Designing a nanobody against ADP-ribosylation/crystallin J1

The target was ADP-ribosylation/crystallin J1 from Eubacteriales, possibly a single domain of it. All structures and binding outcomes described here were predicted by computation, and none was measured.

Target sequence: MILYRPVGTKELELIKQSEYTKYPARLPEQPIFYPVLNEKYATEIAVWNAKYNDDHKGYVTKFEIDDEYFQHFDIHTVGASYQQEIWVLAQAMEKMHQHMIGKIQVICEIYVNNSVSIF

Starting nanobody: QVKLEESGGGSVQTGGSLRLTCAASGRTSEIMATGWFRQAPGKEREFVSGIDKFGSNKGYADSVKGRFTISRDNAKNTVDLQMNSLKPEDTAIYYCAAAKSFASLYMESGYLYWGQGTQVTVSS

The two are predicted to dock like this:
Amino acid sequence: MILYRPVGTKELELIKQSEYTKYPARLPEQPIFYPVLNEKYATEIAVWNAKYNDDHKGYVTKFEIDDEYFQHFDIHTVGASYQQEIWVLAQAMEKMHQHMIGKIQVICEIYVNNSVSIF
Amino acid sequence: QVKLEESGGGSVQTGGSLRLTCAASGRTSEIMATGWFRQAPGKEREFVSGIDKFGSNKGYADSVKGRFTISRDNAKNTVDLQMNSLKPEDTAIYYCAAAKSFASLYMESGYLYWGQGTQVTVSS
Repeated sequence: MILYRPVGTKELELIKQSEYTKYPARLPEQPIFYPVLNEKYATEIAVWNAKYNDDHKGYVTKFEIDDEYFQHFDIHTVGASYQQEIWVLAQAMEKMHQHMIGKIQVICEIYVNNSVSIF
Repeated sequence: QVKLEESGGGSVQTGGSLRLTCAASGRTSEIMATGWFRQAPGKEREFVSGIDKFGSNKGYADSVKGRFTISRDNAKNTVDLQMNSLKPEDTAIYYCAAAKSFASLYMESGYLYWGQGTQVTVSS
């Protein structure tokens, strides 16, 4: 199963430090990791986050988990039909990483200026 | 169903302060993020501030950073927007909105539930 996660520069730096094998661990006050099922949705999130974040940069990452492990998650449709995500509890992140197939890939880099977004 | 009700709007002079409150009722467990948007006459609605249900992720539009503070009270099911150093350009209808998604505070299309809005007027 292919999943996507929009990330900022700080999260991408931590992914790079893991040699693209892990997303950062969640803090107790951040109990949910919420990858999305659709690249279009991930890209929209990354564009909006880049518009409002401190460095006006965003990245779309892609990773794969085995289908048997994926079946344990509920799919949350949180708006339009393509706006689908799963919710991974912070304590389940290590298990999720053990079920990954291959490495995390950066598939899109987004740069937004204060006046106009150009791609 | 989720119902959102804004309060605390009104008129102030430039440099004044107001505190907006968004009270949520109904199926409030569905709410993963709460946001404030505003719309001035003849302008598009714009993001002002947002907060996730845990209070750990907060966002602000550049035009309000340092002047506005978002907070939540889980016991009361409320989200507040403290607005300080108000300017005439802050004059708008302010809407509370709620999302079922953790994914973005900023993306308006992610907000499915909307209040009726409260008027904020800042005079010279």

Residues are numbered sequentially along each chain, without an antibody numbering scheme.

The starting design met the target mainly through CDR3. Binder F102 lay against target I32, Y34 and W87, and binder S101 hydrogen-bonded to target Y41 and E85. Binder A103, S104, Y106 and M107 covered the target's helical surface from Y41 to Y52, while binder K100 and L112 reached target loop residues V78 and G79.

In the binder's other loops, M32 touched target W87, F54 rested on target P31 and I32, and S56 hydrogen-bonded to the backbone of target E29. From the framework, F47 met target Y52, and K65 formed a salt bridge with target D54.

1. The first swap was A to S at position 99, and the predicted direction of binding was upward. Neither residue kept a steady contact with the target from this site at the base of CDR3. Farther along, binder A103 moved from target I45 to Y34, and binder S104 lost its hydrogen bond to target N49. Serine may have adjusted how the loop sat, but the contacts did not explain the gain. The swap was carried forward.

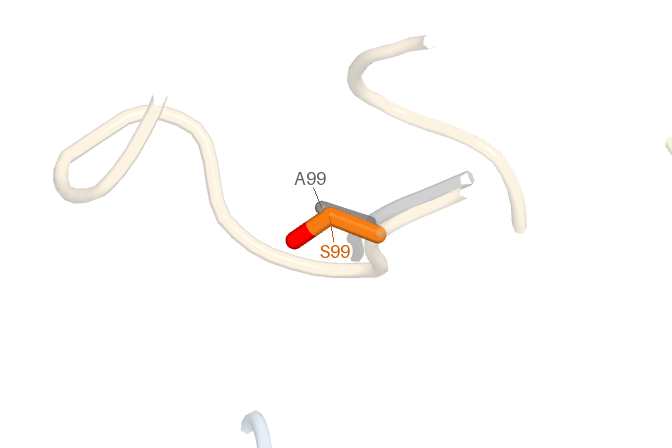
A to S at binder position 99, with the old side chain gray, the new one orange and no target residue (blue in the close-ups) near enough to be drawn. The close-ups each come from a single predicted structure, whose polar contacts are dashed; the text counts only contacts that most of the models share.

2. Under M to K at position 32 and A to L at position 33, the modeled interface became stronger than in the best design so far. In CDR1, lysine lay against target W87 as methionine had, and position 33 had no lasting target contact before or after. Lysine's long, positively charged side chain can suit an aromatic ring, and leucine might have supported the loop, but their effects could not be separated. Both swaps were kept.

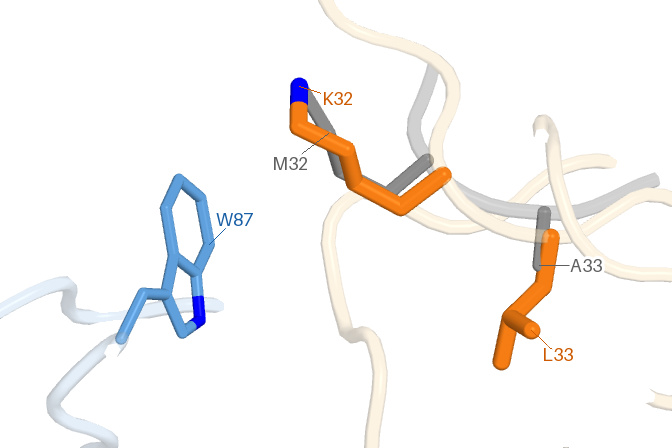
M to K at binder position 32 and A to L at 33, with target W87.

3. If tested, the variant with K to N at position 32 and F to I at position 102 would be expected to come out far behind the best design so far. Asparagine still touched target W87. Isoleucine retained target Y34 and W87 and the backbone hydrogen bond to target E85, but no longer reached target I32. Losing the broad phenyl ring may have hurt, as may losing lysine's charge. Neither swap was kept.

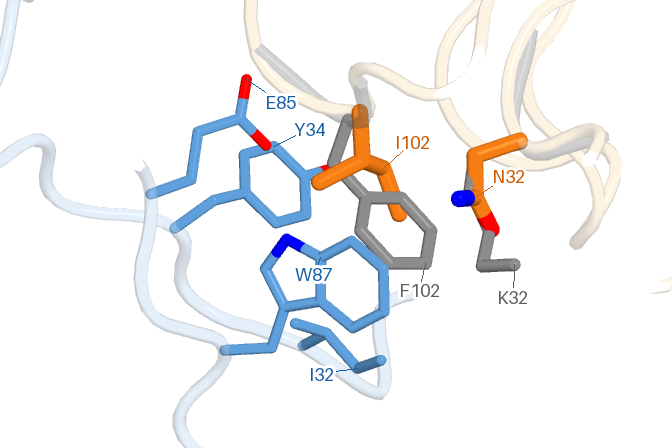
F to I at binder position 102 and K to N at 32, with target I32, Y34, E85 and W87.

4. F to W at position 102 was tried, and binding dropped, according to the model. Tryptophan made the same set of contacts as phenylalanine, but binder F54 lost its contact with target I32. The larger ring possibly disturbed the patch that these two binder residues shared. Phenylalanine stayed.

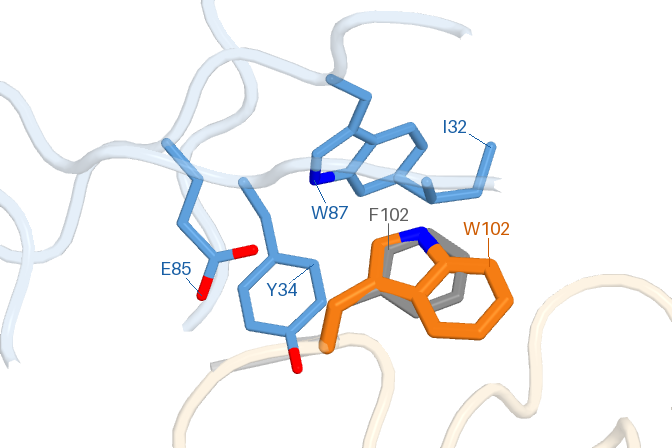
F to W at binder position 102, with target I32, Y34, E85 and W87.

5. The modeled complex suggested that F to G at position 102 with S to G at position 104 loosened binding relative to the best design so far. Binder G102 preserved the backbone bond to target E85, but the packing against target I32, Y34 and W87 disappeared, and binder A103 came away from target Y34. Position 104 only grazed the target in either form. The missing ring and a more flexible loop were both plausible causes, and the swaps were discarded.

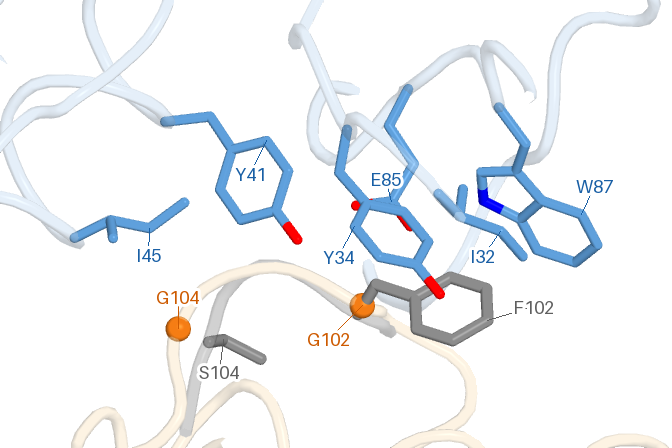
F to G at binder position 102 and S to G at 104, with target I32, Y34, Y41, I45, E85 and W87.

6. For F to L at position 54 with L to Y at position 112, predicted binding moved downward. Tyrosine settled on target G79 and hydrogen-bonded to target Q83 and the backbone of target A80, in a region the old leucine had only brushed. In CDR2, however, binder L54 held target P31 while losing I32. That loss may have outweighed the new bonds, since polar groups must give up water to pair with each other. Neither swap was carried forward.

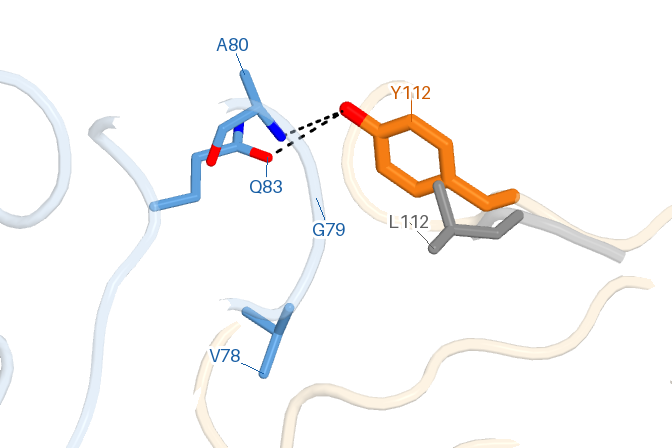
L to Y at binder position 112, with target V78, G79, A80 and Q83.

7. Under K to L at position 100 and M to V at position 107, the computed interface became weaker. Leucine touched target V78 just as lysine had. Valine kept target E44, I45 and W48 but lost Y41. A short, branched side chain may have fitted this helical surface less well than flexible methionine, though removing the lysine could also have mattered. Both swaps were dropped.

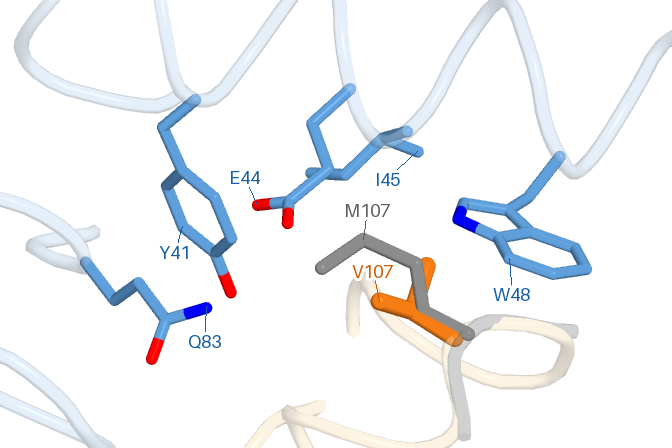
M to V at binder position 107, with target Y41, E44, I45, W48 and Q83.

8. In a test, A to V at position 103 would be expected to finish far behind the best design so far. Alanine had packed only against target Y34, whereas valine also met target Y41, I45 and E85, and binder S104 regained its bond to target N49. These added contacts may have reflected crowding in a space suited to a methyl group. Alanine was retained.

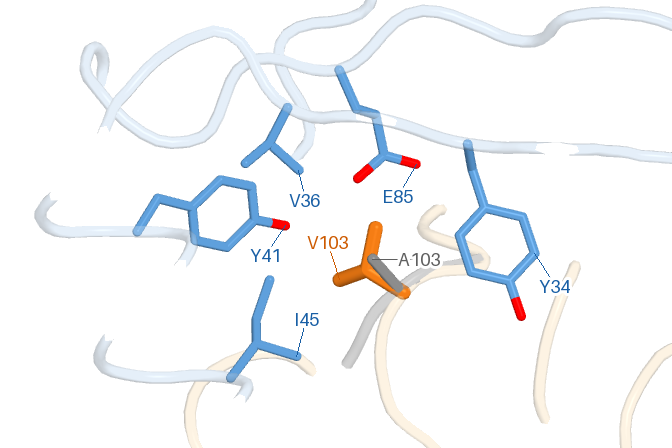
A to V at binder position 103, with target Y34, V36, Y41, I45 and E85.

9. S to H at position 56 and S to M at position 101 were tried together, and modeled binding fell sharply. Histidine stayed against target E29 but lost the hydrogen bond to its backbone. Methionine stayed against target V78 but lost the bonds to target Y41 and E85. Binder A103 shifted from target Y34 to I45, and binder S104 gained contacts with target I45 and N49. This rearrangement apparently could not replace the serines' hydrogen bonds, and the variant was set aside.

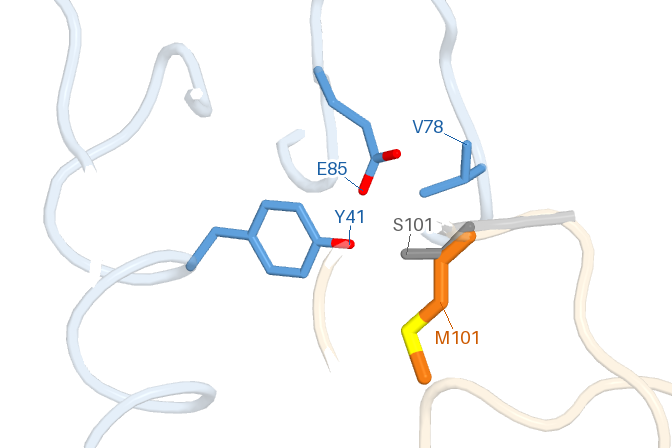
S to M at binder position 101, with target Y41, V78 and E85.

10. The modeled complex indicated that K to V at position 32 with Y to L at position 106 greatly loosened binding. Valine scarcely reached target W87, and leucine kept target N49 and Y52 but lost W48. Target Y41 also lost binder M107 while gaining a hydrogen bond from binder S104. Each swap reduced contact with a target tryptophan, so either could have been responsible. Neither was kept.

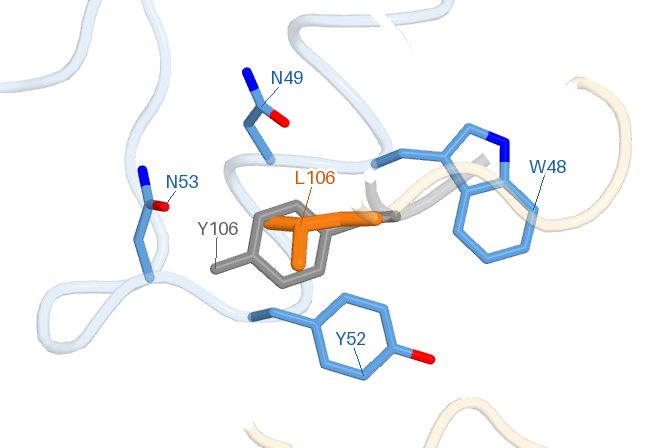
Y to L at binder position 106, with target W48, N49, Y52 and N53.

11. With N to M at position 57 and S to W at position 101, the predicted direction was steeply downward. Methionine packed against target Y34, which asparagine had only skimmed. Tryptophan spread over target H76, T77, V78 and E85 and bonded to the T77 backbone, but gave up serine's bonds to target Y41 and E85. Binder K100 lost target V78, while binder K65 gained a bond to the backbone of target Y52. Bulk seemed a poor substitute for a well-placed hydroxyl, although position 57 may have contributed. Both swaps were discarded.

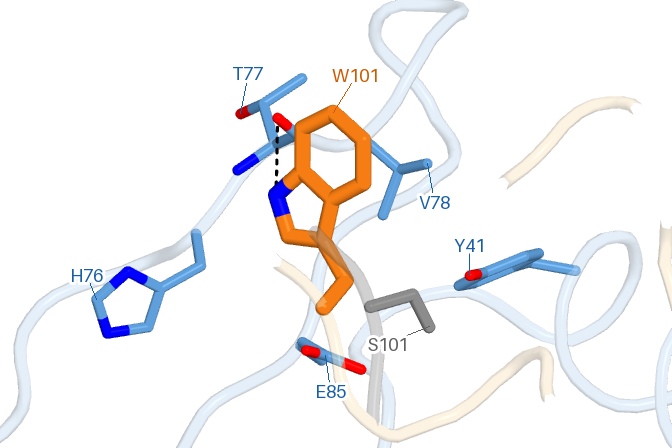
S to W at binder position 101, with target Y41, H76, T77, V78 and E85.

12. Under S to M at position 101 alone, the predicted interface became weaker. The bonds to target Y41 and E85 vanished again, and binder A103 and S104 rearranged as in variant 9. This isolated the cost of replacing S101, probably through loss of its hydroxyl. The larger fall in variant 9 suggested that histidine at position 56 had carried a cost of its own. Serine stayed.

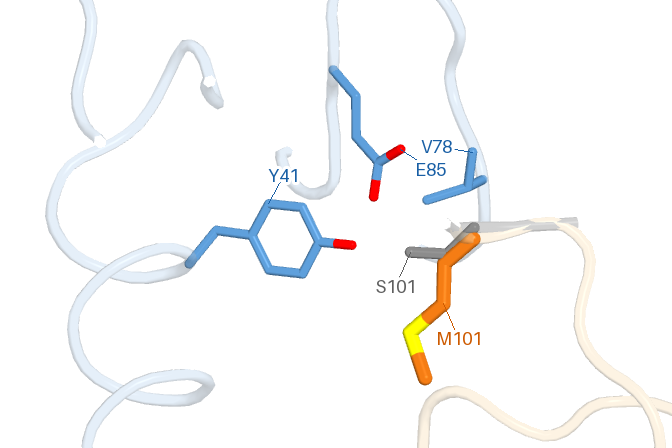
S to M at binder position 101, with target Y41, V78 and E85.

13. If tested, S to A at position 104 with G to L at position 110 would be expected to come out ahead of the best design so far. Alanine, like serine, only brushed target Y41. Leucine packed against target V78 and Q83, where glycine had made no steady contact. Elsewhere, binder D62 lost a hydrogen bond to target H56, and binder M107 lost target Y41. The new nonpolar packing was the likeliest benefit, but neither swap was tried alone. Both were carried forward.

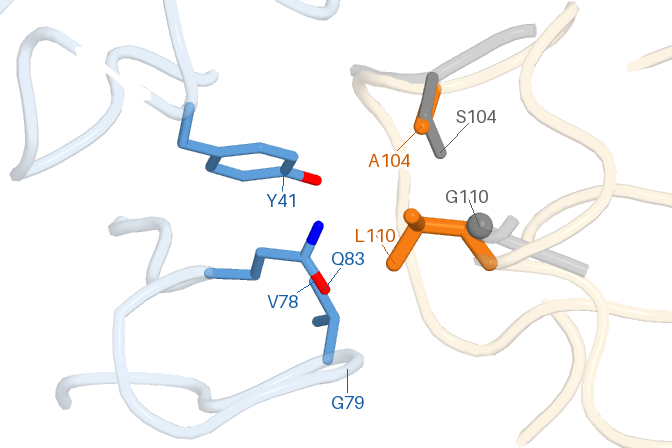
G to L at binder position 110 and S to A at 104, with target Y41, V78, G79 and Q83.

14. M to R at position 107 was tried on this updated design, and binding dropped in the model. Arginine retained target W48 but lost E44 and I45, and formed no salt bridge with that glutamate. The site appeared to prefer nonpolar packing despite the nearby negative charge. Methionine was retained.

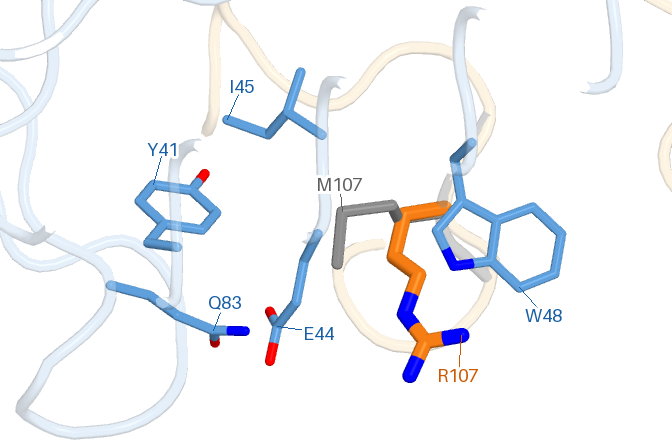
M to R at binder position 107, with target Y41, E44, I45, W48 and Q83.

15. The modeled complex suggested that K to L at position 100 with A to V at position 103 loosened binding relative to the best design so far. Position 100 made only glancing contacts with either side chain. Valine kept target Y34 and added packing against target I45 and E85, but lost the backbone hydrogen bond that alanine had made to E85. This was again consistent with limited room at position 103, though leucine may have played a part. Neither swap was kept.

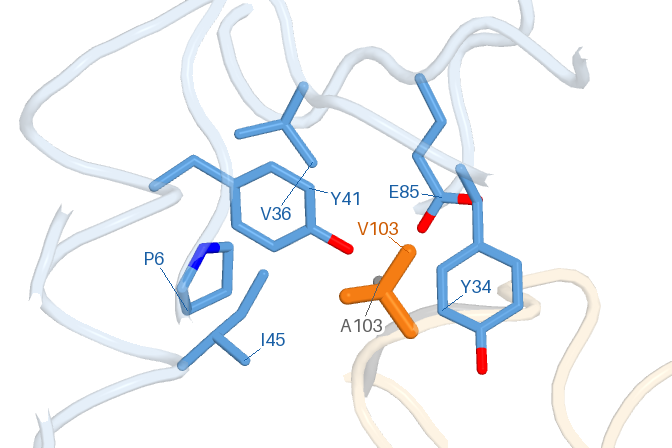
A to V at binder position 103, with target P6, Y34, V36, Y41, I45 and E85.

The best design overall was variant 13, which carried M to K at position 32, A to L at 33, A to S at 99, S to A at 104 and G to L at 110. It was predicted to bind far better than the starting design, and its interface was modeled with confidence.

Final nanobody: QVKLEESGGGSVQTGGSLRLTCAASGRTSEIKLTGWFRQAPGKEREFVSGIDKFGSNKGYADSVKGRFTISRDNAKNTVDLQMNSLKPEDTAIYYCAASKSFAALYMESLYLYWGQGTQVTVSS

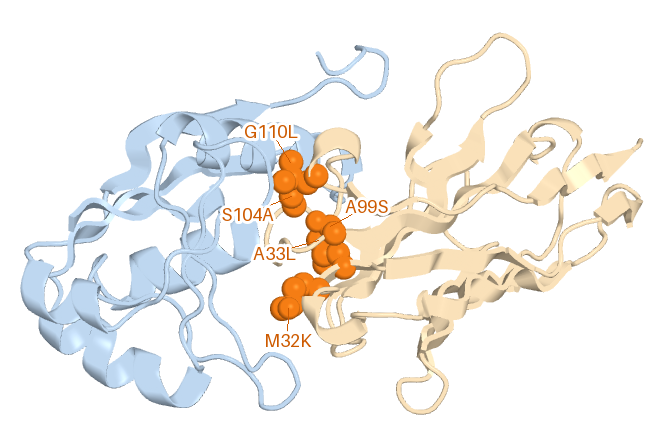
The whole final complex, with the target pale blue, the binder pale orange and the side chains that differ from the start as orange spheres.

Against this target, the predictions favored a CDR3 with serine at 101 to bond with target Y41 and E85, phenylalanine at 102 to cover target I32, Y34 and W87, and a small alanine at 103 beside target Y34. On the target's helical surface, they favored binder Y106 against W48, N49 and Y52, and the flexible, nonpolar binder M107 against E44, I45 and W48. The favored design also placed binder K32 on target W87, binder L110 on target V78 and Q83, and binder F54 and S56 along the target loop from E29 to I32, with framework F47 and K65 meeting target Y52 and D54. The evidence for binder positions 32, 54, 56, 106 and 110 came only from paired swaps. The predictions went against bulk at 101 or 103, a larger ring at 102, arginine at 107, and variants that traded the aromatic rings at 54, 102 or 106 for smaller side chains.